# Nanobody design against a bacterial thioredoxin-like protein

The target was a bacterial thioredoxin-like fold domain-containing protein.

Target sequence: MQIKVIGTGCDKCDKLYGNTQEALTELGIEAQLEKVEDLLEIVKLGVMTSPSLMIDGKLVVSGQVVSKDKIKKLLRP

Starting nanobody, numbered sequentially rather than by an antibody scheme: QVQLVESGGGLVQAGGSLRLSCAASGFTFSKGQFAWYRQAPGKEREWVAAIGRNPDDTKYADSVKGRFTISRDNAKNTVYLQMNSLKPEDTAVYYCYVLSDSDYWGQGTQVTVSA

Structure prediction before any mutation:
């Protein structure tokens, strides 16, 4: 499972990253979690909003911070 | 307060050229990564060109590659989009975008390319 938190190191981006990390820990899911902060890479992903969350190449959160509980639901099939 | 102000839009015949400018203020310009996006009527906003903190780090959408050039002048806090060999399909509102401590958008400038 590959998860990308997209955007710069702003407060919102850090919050989304932290909430995602907590959700993974609480569900016991092993995933590759990374921050993508380089605009040239961000445009290749087709993402136009910050912060954003991408799970296995699918944009699941666009332009907002969501809670760890919401992220847990997004991680469950 | 971050501001991005686009200028240089207008009406031009196909085959012509325009240079768009994006004057930036309210943040440390050299830390900004910039892009141009465009939105034609009834279409989604699409990426056109991007430039990193290093002016040599540029990338272009396939539809504009070889015709458009993005550049930046850190002394003037301005980003440019040189648009050559313009086509009617290039008609859109062009938006300046910056990613720095957050993302910010300009209000846009209209480019109209007539046949």
């Amino acid at each position: 499972m590959q998860i990308k938190v997209i955007g710069t190191g702003c407060d919102k981006c850090d919050k989304l990253y932290g909430n995602t990390q907590e959700a993974l820990t609480e569900l016991g899911i092993e995933a590759q979690l990374e921050k993508v902060e380089d605009l040239l890479e961000i445009v290749k992903l087709g993402v136009m909003t910050s912060p954003s969350l991408m799970i296995d190449g699918k944009l699941v959160v666009s332009g907002q911070v969501v809670s760890k509980d919401k992220i847990k639901k997004l991680l469950r099939p | 307060q971050v501001q991005l102000v686009e200028s240089g839009g207008g009406l031009v015949q196909a085959g012509g050229s325009l240079r768009l400018s994006c004057a930036a203020s309210g943040f440390t310009f050299s830390k900004g990564q910039f892009a141009w996006y465009r939105q034609a009527p009834g279409k989604e906003r699409e990426w056109v060109a991007a430039i990193g903190r290093n002016p040599d780090d540029t990338k272009y959408a396939d539809s504009v590659k070889g015709r458009f050039t993005i550049s930046r002048d850190n002394a003037k806090n301005t980003v440019y989009l040189q648009m050559n060999s313009l086509k009617p399909e290039d008609t859109a509102v062009y938006y300046c975008y910056v990613l720095s401590d957050s993302d910010y958008w300009g209000q846009g400038t209209q480019v109209t390319v007539s046949a």

All structures and outcomes described here were computed predictions, and none came from an experiment.

## CDR2 and CDR3 around target Thr8 and Leu39

Step 1 changed binder Ala50 to Phe in CDR2 and Leu99 to Arg in CDR3, a pair that was predicted to diminish binding. Ala50 had rested against target Val43, and Leu99 against target Thr8 and Leu39. The variant could not be placed reliably on the target. A ring may have crowded the helix carrying Val43, or a long, charged arginine may have fitted poorly beside Leu39, but the two effects could not be separated.

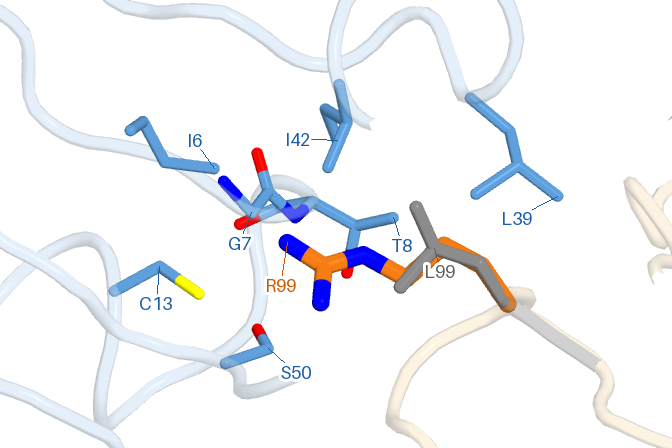
Leu99 to Arg near target Thr8, Leu39 and Ile42, with the variant laid onto the parent's pose, the old side chain gray, the new one orange and target residues blue. Throughout, dashed lines are the polar contacts of just the one model drawn; a bond that most other predictions lack is treated as absent in the text.

Step 2 changed binder Asp56 to Gly in CDR2 and left predicted binding about the same. Neither residue made a lasting contact with the target, which probably explained why removing a charged side chain mattered so little. The parent sequence, meaning the best design so far, remained the starting nanobody.

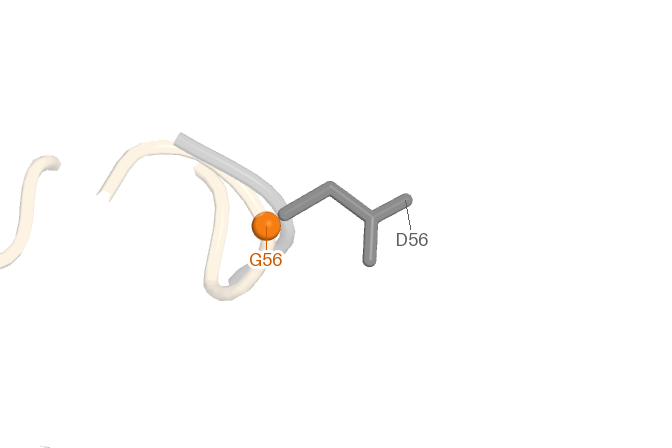
Binder Asp56 to Gly, with no target residue close enough to be drawn.

In step 3, binder Tyr97 to Met and Ser100 to Tyr, both in CDR3, gave a variant expected to be a weaker binder. Tyr97 had packed against target Leu39, while the backbone of Ser100 had hydrogen-bonded to target Thr8. No dependable pose emerged afterwards. Flexible methionine may have been a poor substitute for a flat ring, or extra bulk at position 100 may have displaced the loop.

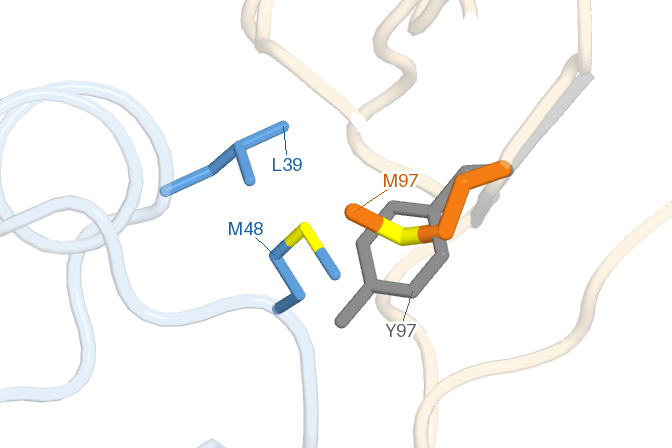
Binder Tyr97 to Met beside target Leu39 and Met48.

Step 4 combined binder Asp57 to Met in CDR2 with Ser100 to Arg, and predicted binding was weaker. Asp57 had only grazed target Leu40, and the variant's placement was uncertain. Arginine has the same backbone groups as serine, so any harm to the Thr8 hydrogen bond would presumably have come through loop shape. The loss of Asp57 could equally have been responsible.

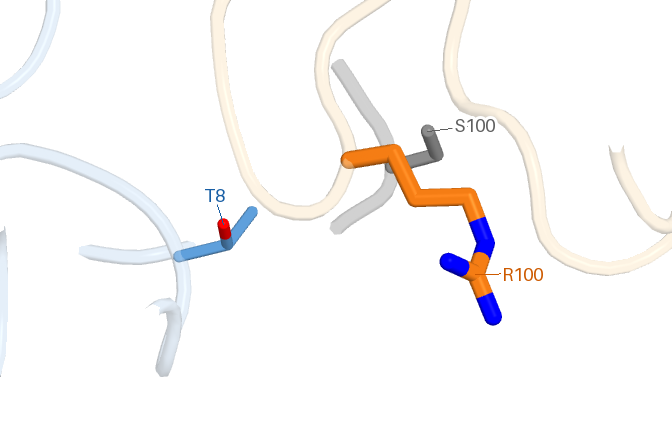
Binder Ser100 to Arg near target Thr8, with the variant laid onto the parent's pose.

Step 5 changed binder Leu99 to Tyr and Ser100 to Tyr, which together were predicted to diminish binding. Two neighbors that had held CDR3 against target Thr8 and Leu39 became large aromatics, and no convincing complex was found. Limited room was a plausible reason, although neither replacement was tested alone. The parent sequence was still unchanged.

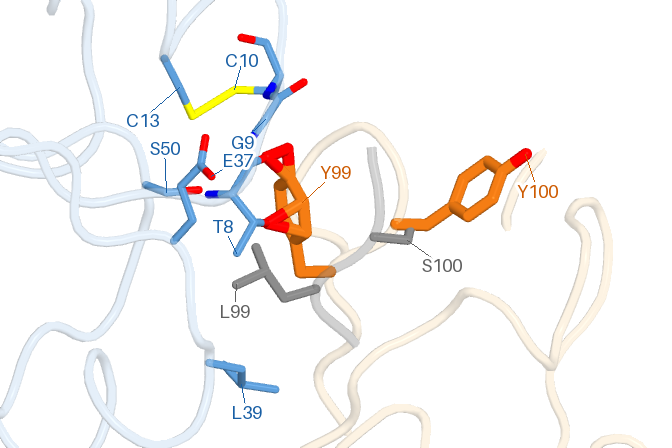
Binder Leu99 to Tyr and Ser100 to Tyr near target Thr8, Cys10, Leu39 and Ser50.

## The CDR3 edge beside target Ser50

Step 6 changed binder Ser102 to Asn and Asp103 to Tyr, and the pair was predicted to boost binding greatly. Ser102 had brushed target Thr8, whereas Asn102 lightly touched target Lys12 and Ser50. Asp103 had packed against target Ser50 and hydrogen-bonded to its backbone. Tyr103 gave up that bond but lay against both Thr49 and Ser50.

Elsewhere, binder Tyr97 gained a hydrogen bond to the backbone of target Met48. Binder Lys59 gained packing against target Leu40, while also coming close to the positive charge of target Lys44. A broad ring may have covered the Thr49–Ser50 loop better than a short carboxylate, but the credit belonged to the two replacements jointly. Both were carried into the new parent sequence.

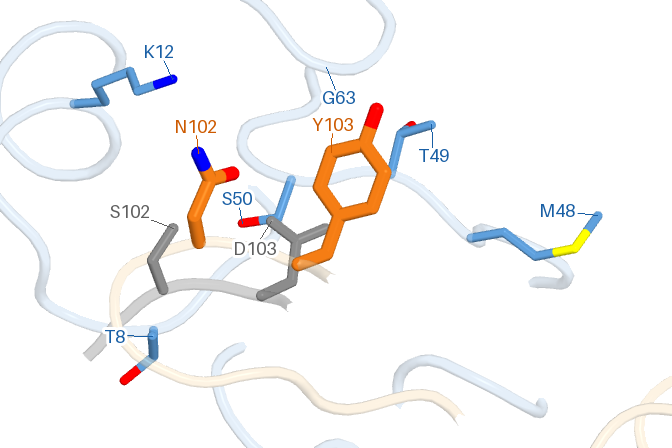
Binder Asp103 to Tyr and Ser102 to Asn near target Thr8, Lys12, Thr49 and Ser50.

## The target helix and its neighboring loops

With binder Asp57 to Val in step 7, predicted binding was much weaker. Asp57 had made only glancing contact with target Leu40, yet the variant had no well-defined pose. The contacts did not explain so large a loss. Aspartate may have supported the shape of CDR2, which would also fit the result with methionine in step 4.

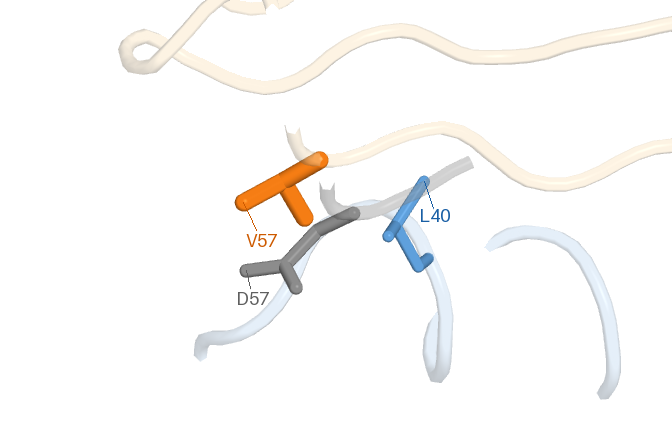
Binder Asp57 to Val beside target Leu40.

Step 8 changed binder Tyr97 to Glu, producing what was expected to be a far weaker binder. The tyrosine had packed against target Leu39 and Met48 and hydrogen-bonded to the Met48 backbone. With glutamate, no trustworthy arrangement was found. This single replacement suggested that the site needed the ring and its hydroxyl, and that a negative charge was ill suited to two nonpolar side chains.

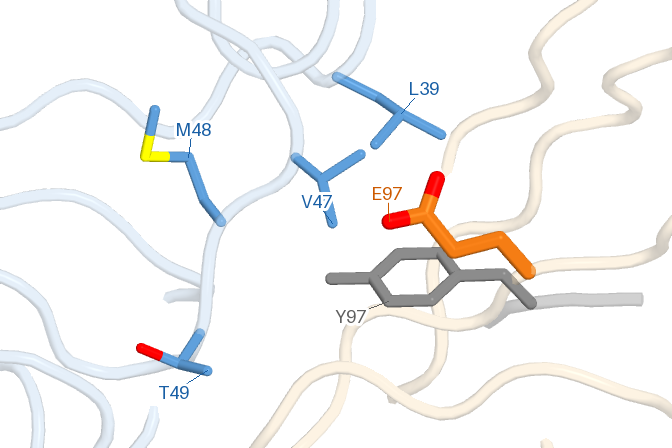
Binder Tyr97 to Glu near target Leu39, Val47, Met48 and Thr49.

In step 9, binder Arg53 to Thr in CDR2 and Tyr103 to His were together predicted to diminish binding sharply. In the parent sequence, Arg53 had hydrogen-bonded to target Thr8, and Tyr103 had covered target Thr49 and Ser50. The variant could not be positioned with confidence. Threonine has much less reach than arginine, and histidine is smaller and more polar than tyrosine, so either could have cost a useful contact.

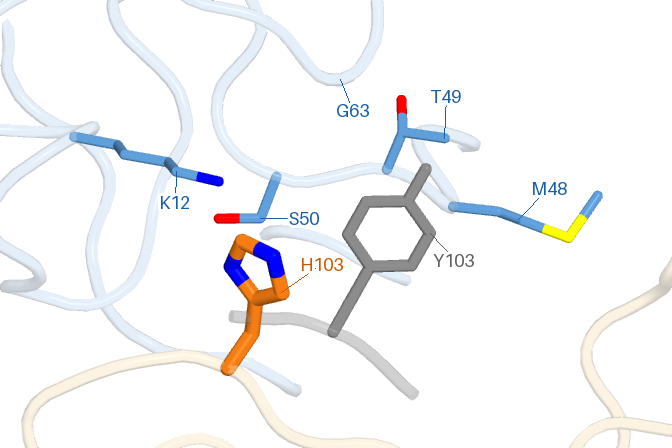
Binder Tyr103 to His near target Met48, Thr49 and Ser50.

Step 10 paired binder Lys59 to Trp in CDR2 with Asp101 to Leu in CDR3, and predicted binding was weaker. Trp59 kept the lysine's contacts with target Leu40 and Lys44 and added Val43. Leu101 lost the aspartate's light touch on target Thr8 and Cys10.

The whole pose shifted. Binder Gln33, Ala35 and Glu46 gained packing against target Leu40, Leu39 and Met48, respectively. However, binder Gln33 lost its hydrogen bond to the target Glu37 backbone, binder Tyr37 left target Met48, and binder Tyr97 left target Leu39. Whichever replacement drove the shift, the new contacts apparently did not make up for those lost.

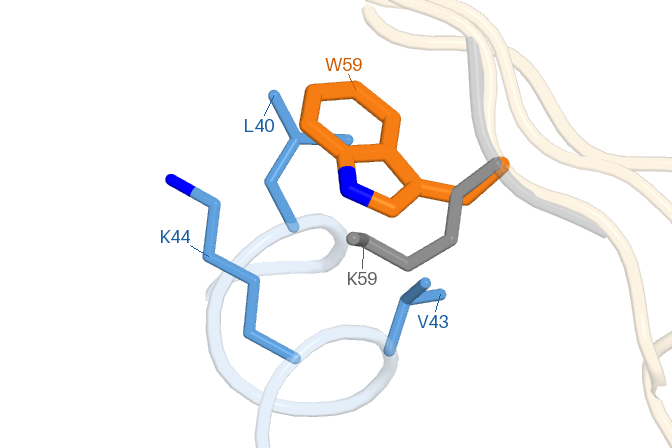
Binder Lys59 to Trp beside target Leu40, Val43 and Lys44, with the parent laid onto the new pose.

## CDR1 and CDR3 near target Leu39 and Cys10

Step 11 changed binder Phe34 to Tyr in CDR1 and Leu99 to Phe, and the variant was expected to be a much weaker binder. Phe34 had scarcely reached target Leu39, whereas Leu99 had packed against both Leu39 and Thr8. No reliable pose remained. Phenylalanine kept position 99 nonpolar, so shape may have mattered there, as with arginine and tyrosine earlier, but an effect of Tyr34 could not be excluded.

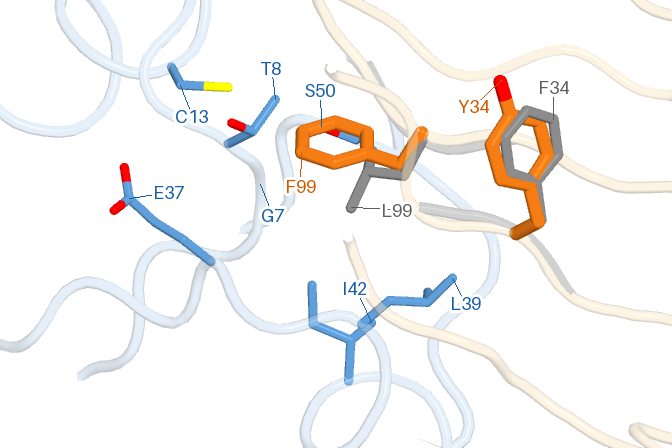
Binder Leu99 to Phe and Phe34 to Tyr near target Thr8, Leu39 and Ile42, with the variant laid onto the parent's pose.

Binder Phe34 to Leu, in step 12, made little difference to predicted binding. Leucine skimmed target Leu39 just as phenylalanine had, suggesting that the interface did not need a ring here. The replacement was not carried forward.

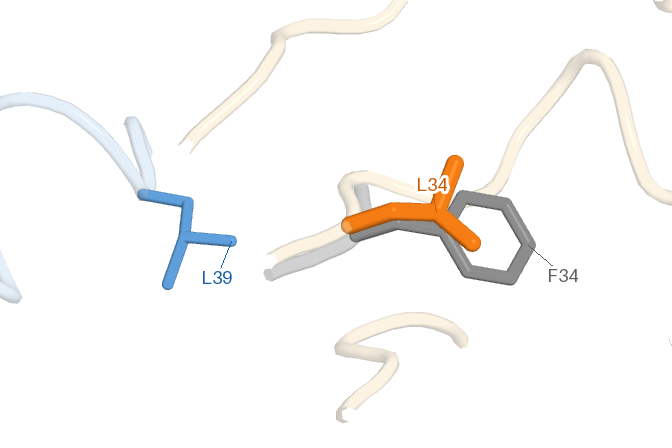
Binder Phe34 to Leu beside target Leu39.

Step 13 changed binder Gln33 to His in CDR1 and Tyr103 to His, after which predicted binding was far weaker. Gln33 had hydrogen-bonded to the backbones of target Glu37 and Leu39 and packed against Leu39. The variant's pose was unresolved. A rigid imidazole may not have reproduced the geometry of the glutamine amide. His103 might also have covered target Thr49 and Ser50 less well, as in step 9, but it was never tested alone.

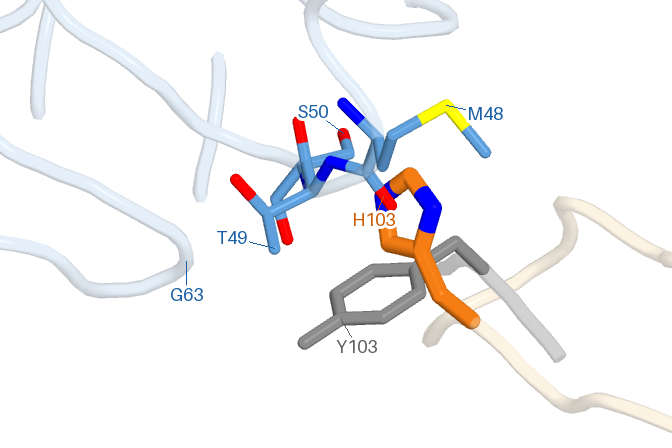
Binder Tyr103 to His beside target Met48, Thr49, Ser50 and Gly63.

In step 14, binder Phe34 to Leu with Asp101 to Ala was predicted to diminish binding severely. Both original residues had been marginal contacts, Phe34 with target Leu39 and Asp101 with target Thr8 and Cys10, yet no credible complex emerged. Because Leu34 alone had been about neutral in the same parent sequence, the loss pointed to Ala101, alone or in combination.

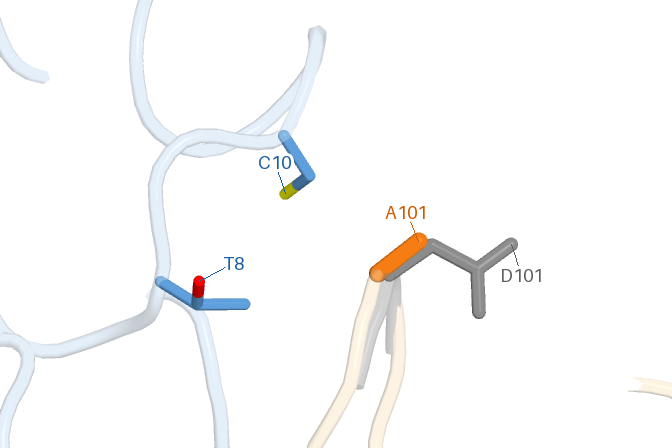
Binder Asp101 to Ala near target Thr8 and Cys10, with the variant laid onto the parent's pose.

Step 15 changed only binder Asp101 to Tyr, and this variant was expected to be a far weaker binder. It too lacked a settled pose, which the aspartate's faint contacts with target Thr8 and Cys10 did not explain. Small, medium and large side chains had all accompanied losses here, so Asp101 may have helped organize CDR3 itself.

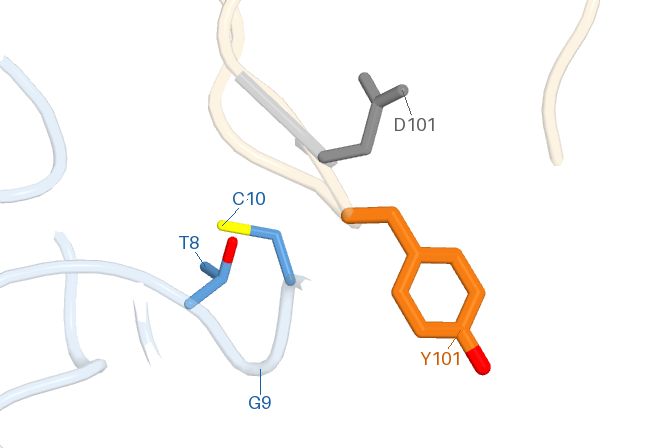
Binder Asp101 to Tyr near target Thr8, Gly9 and Cys10.

## CDR2 and the surface around target Lys44

Step 16 changed binder Lys59 to Thr, and predicted binding was stronger. Threonine still packed against target Leu40 and Lys44, but no longer placed a positive charge beside that lysine. Relief of repulsion was the likely reason. Tryptophan had also removed the charge in step 10, but with far more bulk and alongside the loss of Asp101. Thr59 joined the parent sequence.

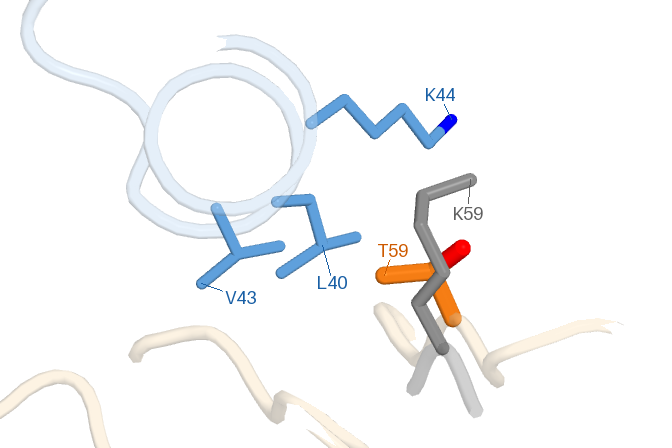
Binder Lys59 to Thr beside target Leu40, Val43 and Lys44.

Step 17 tried binder Asp56 to Gly in this updated parent sequence, and predicted binding was essentially unchanged. As in step 2, neither residue held a steady contact with the target. Asp56 was retained.

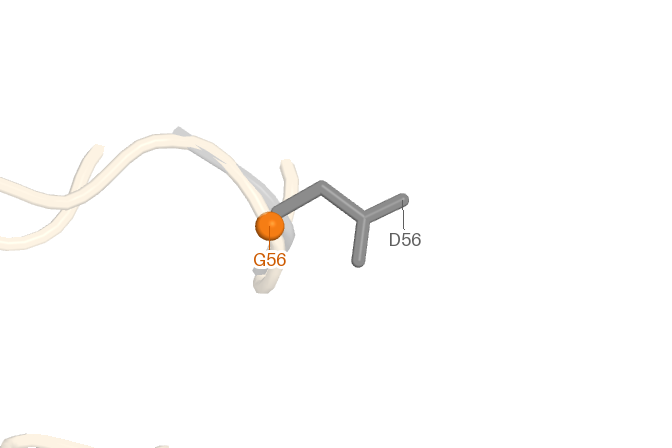
Asp56 to Gly in the binder's CDR2, with no target residue near enough to show.

## The complete interface

The best design came from step 16 and carried Lys59 to Thr, Ser102 to Asn and Asp103 to Tyr. It was expected to be a much stronger binder than the starting nanobody, although its modelled interface was only moderately certain.

Final nanobody: QVQLVESGGGLVQAGGSLRLSCAASGFTFSKGQFAWYRQAPGKEREWVAAIGRNPDDTTYADSVKGRFTISRDNAKNTVYLQMNSLKPEDTAVYYCYVLSDNYYWGQGTQVTVSA

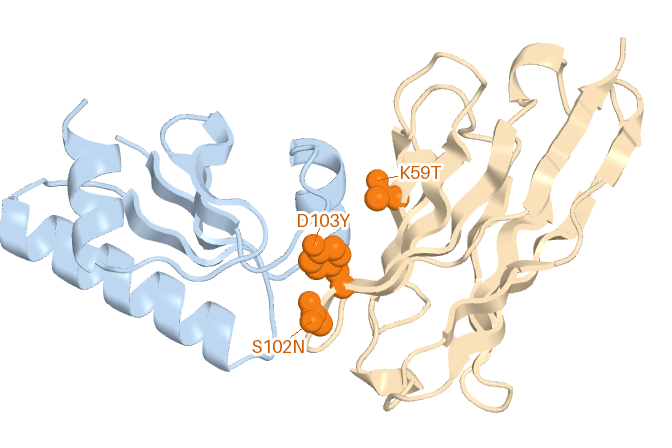
The whole final complex, with the target pale blue, the binder pale orange and the side chains that differ from the start as orange spheres.

The predictions favored nonpolar cover for the target helix, supplied by binder Tyr97 and Leu99 at Leu39 and by binder Trp47 and Ala50 at Val43. Beside target Leu40 and Lys44, they favored a small, uncharged threonine at binder position 59. Aromatic side chains suited the target's Met48–Ser50 loop, where binder Tyr37, Tyr97 and Trp105 met Met48, and Tyr103, introduced with Asn102, covered Thr49 and Ser50. Hydrogen bonds ran from binder Gln33 to the target Glu37 and Leu39 backbones, from binder Arg53 to target Thr8, and from binder Tyr97 to the target Met48 backbone.

The predictions argued against a negative charge at binder position 97, a positive charge facing target Lys44, and replacing binder Asp57 or Asp101, despite their slight contacts. Larger residues at binder positions 50, 99 and 100, threonine at 53 and histidine at 33 or 103 were also disfavored, though only in paired replacements. Glycine at binder position 56 and leucine at 34 were each tolerated alone, with no predicted gain.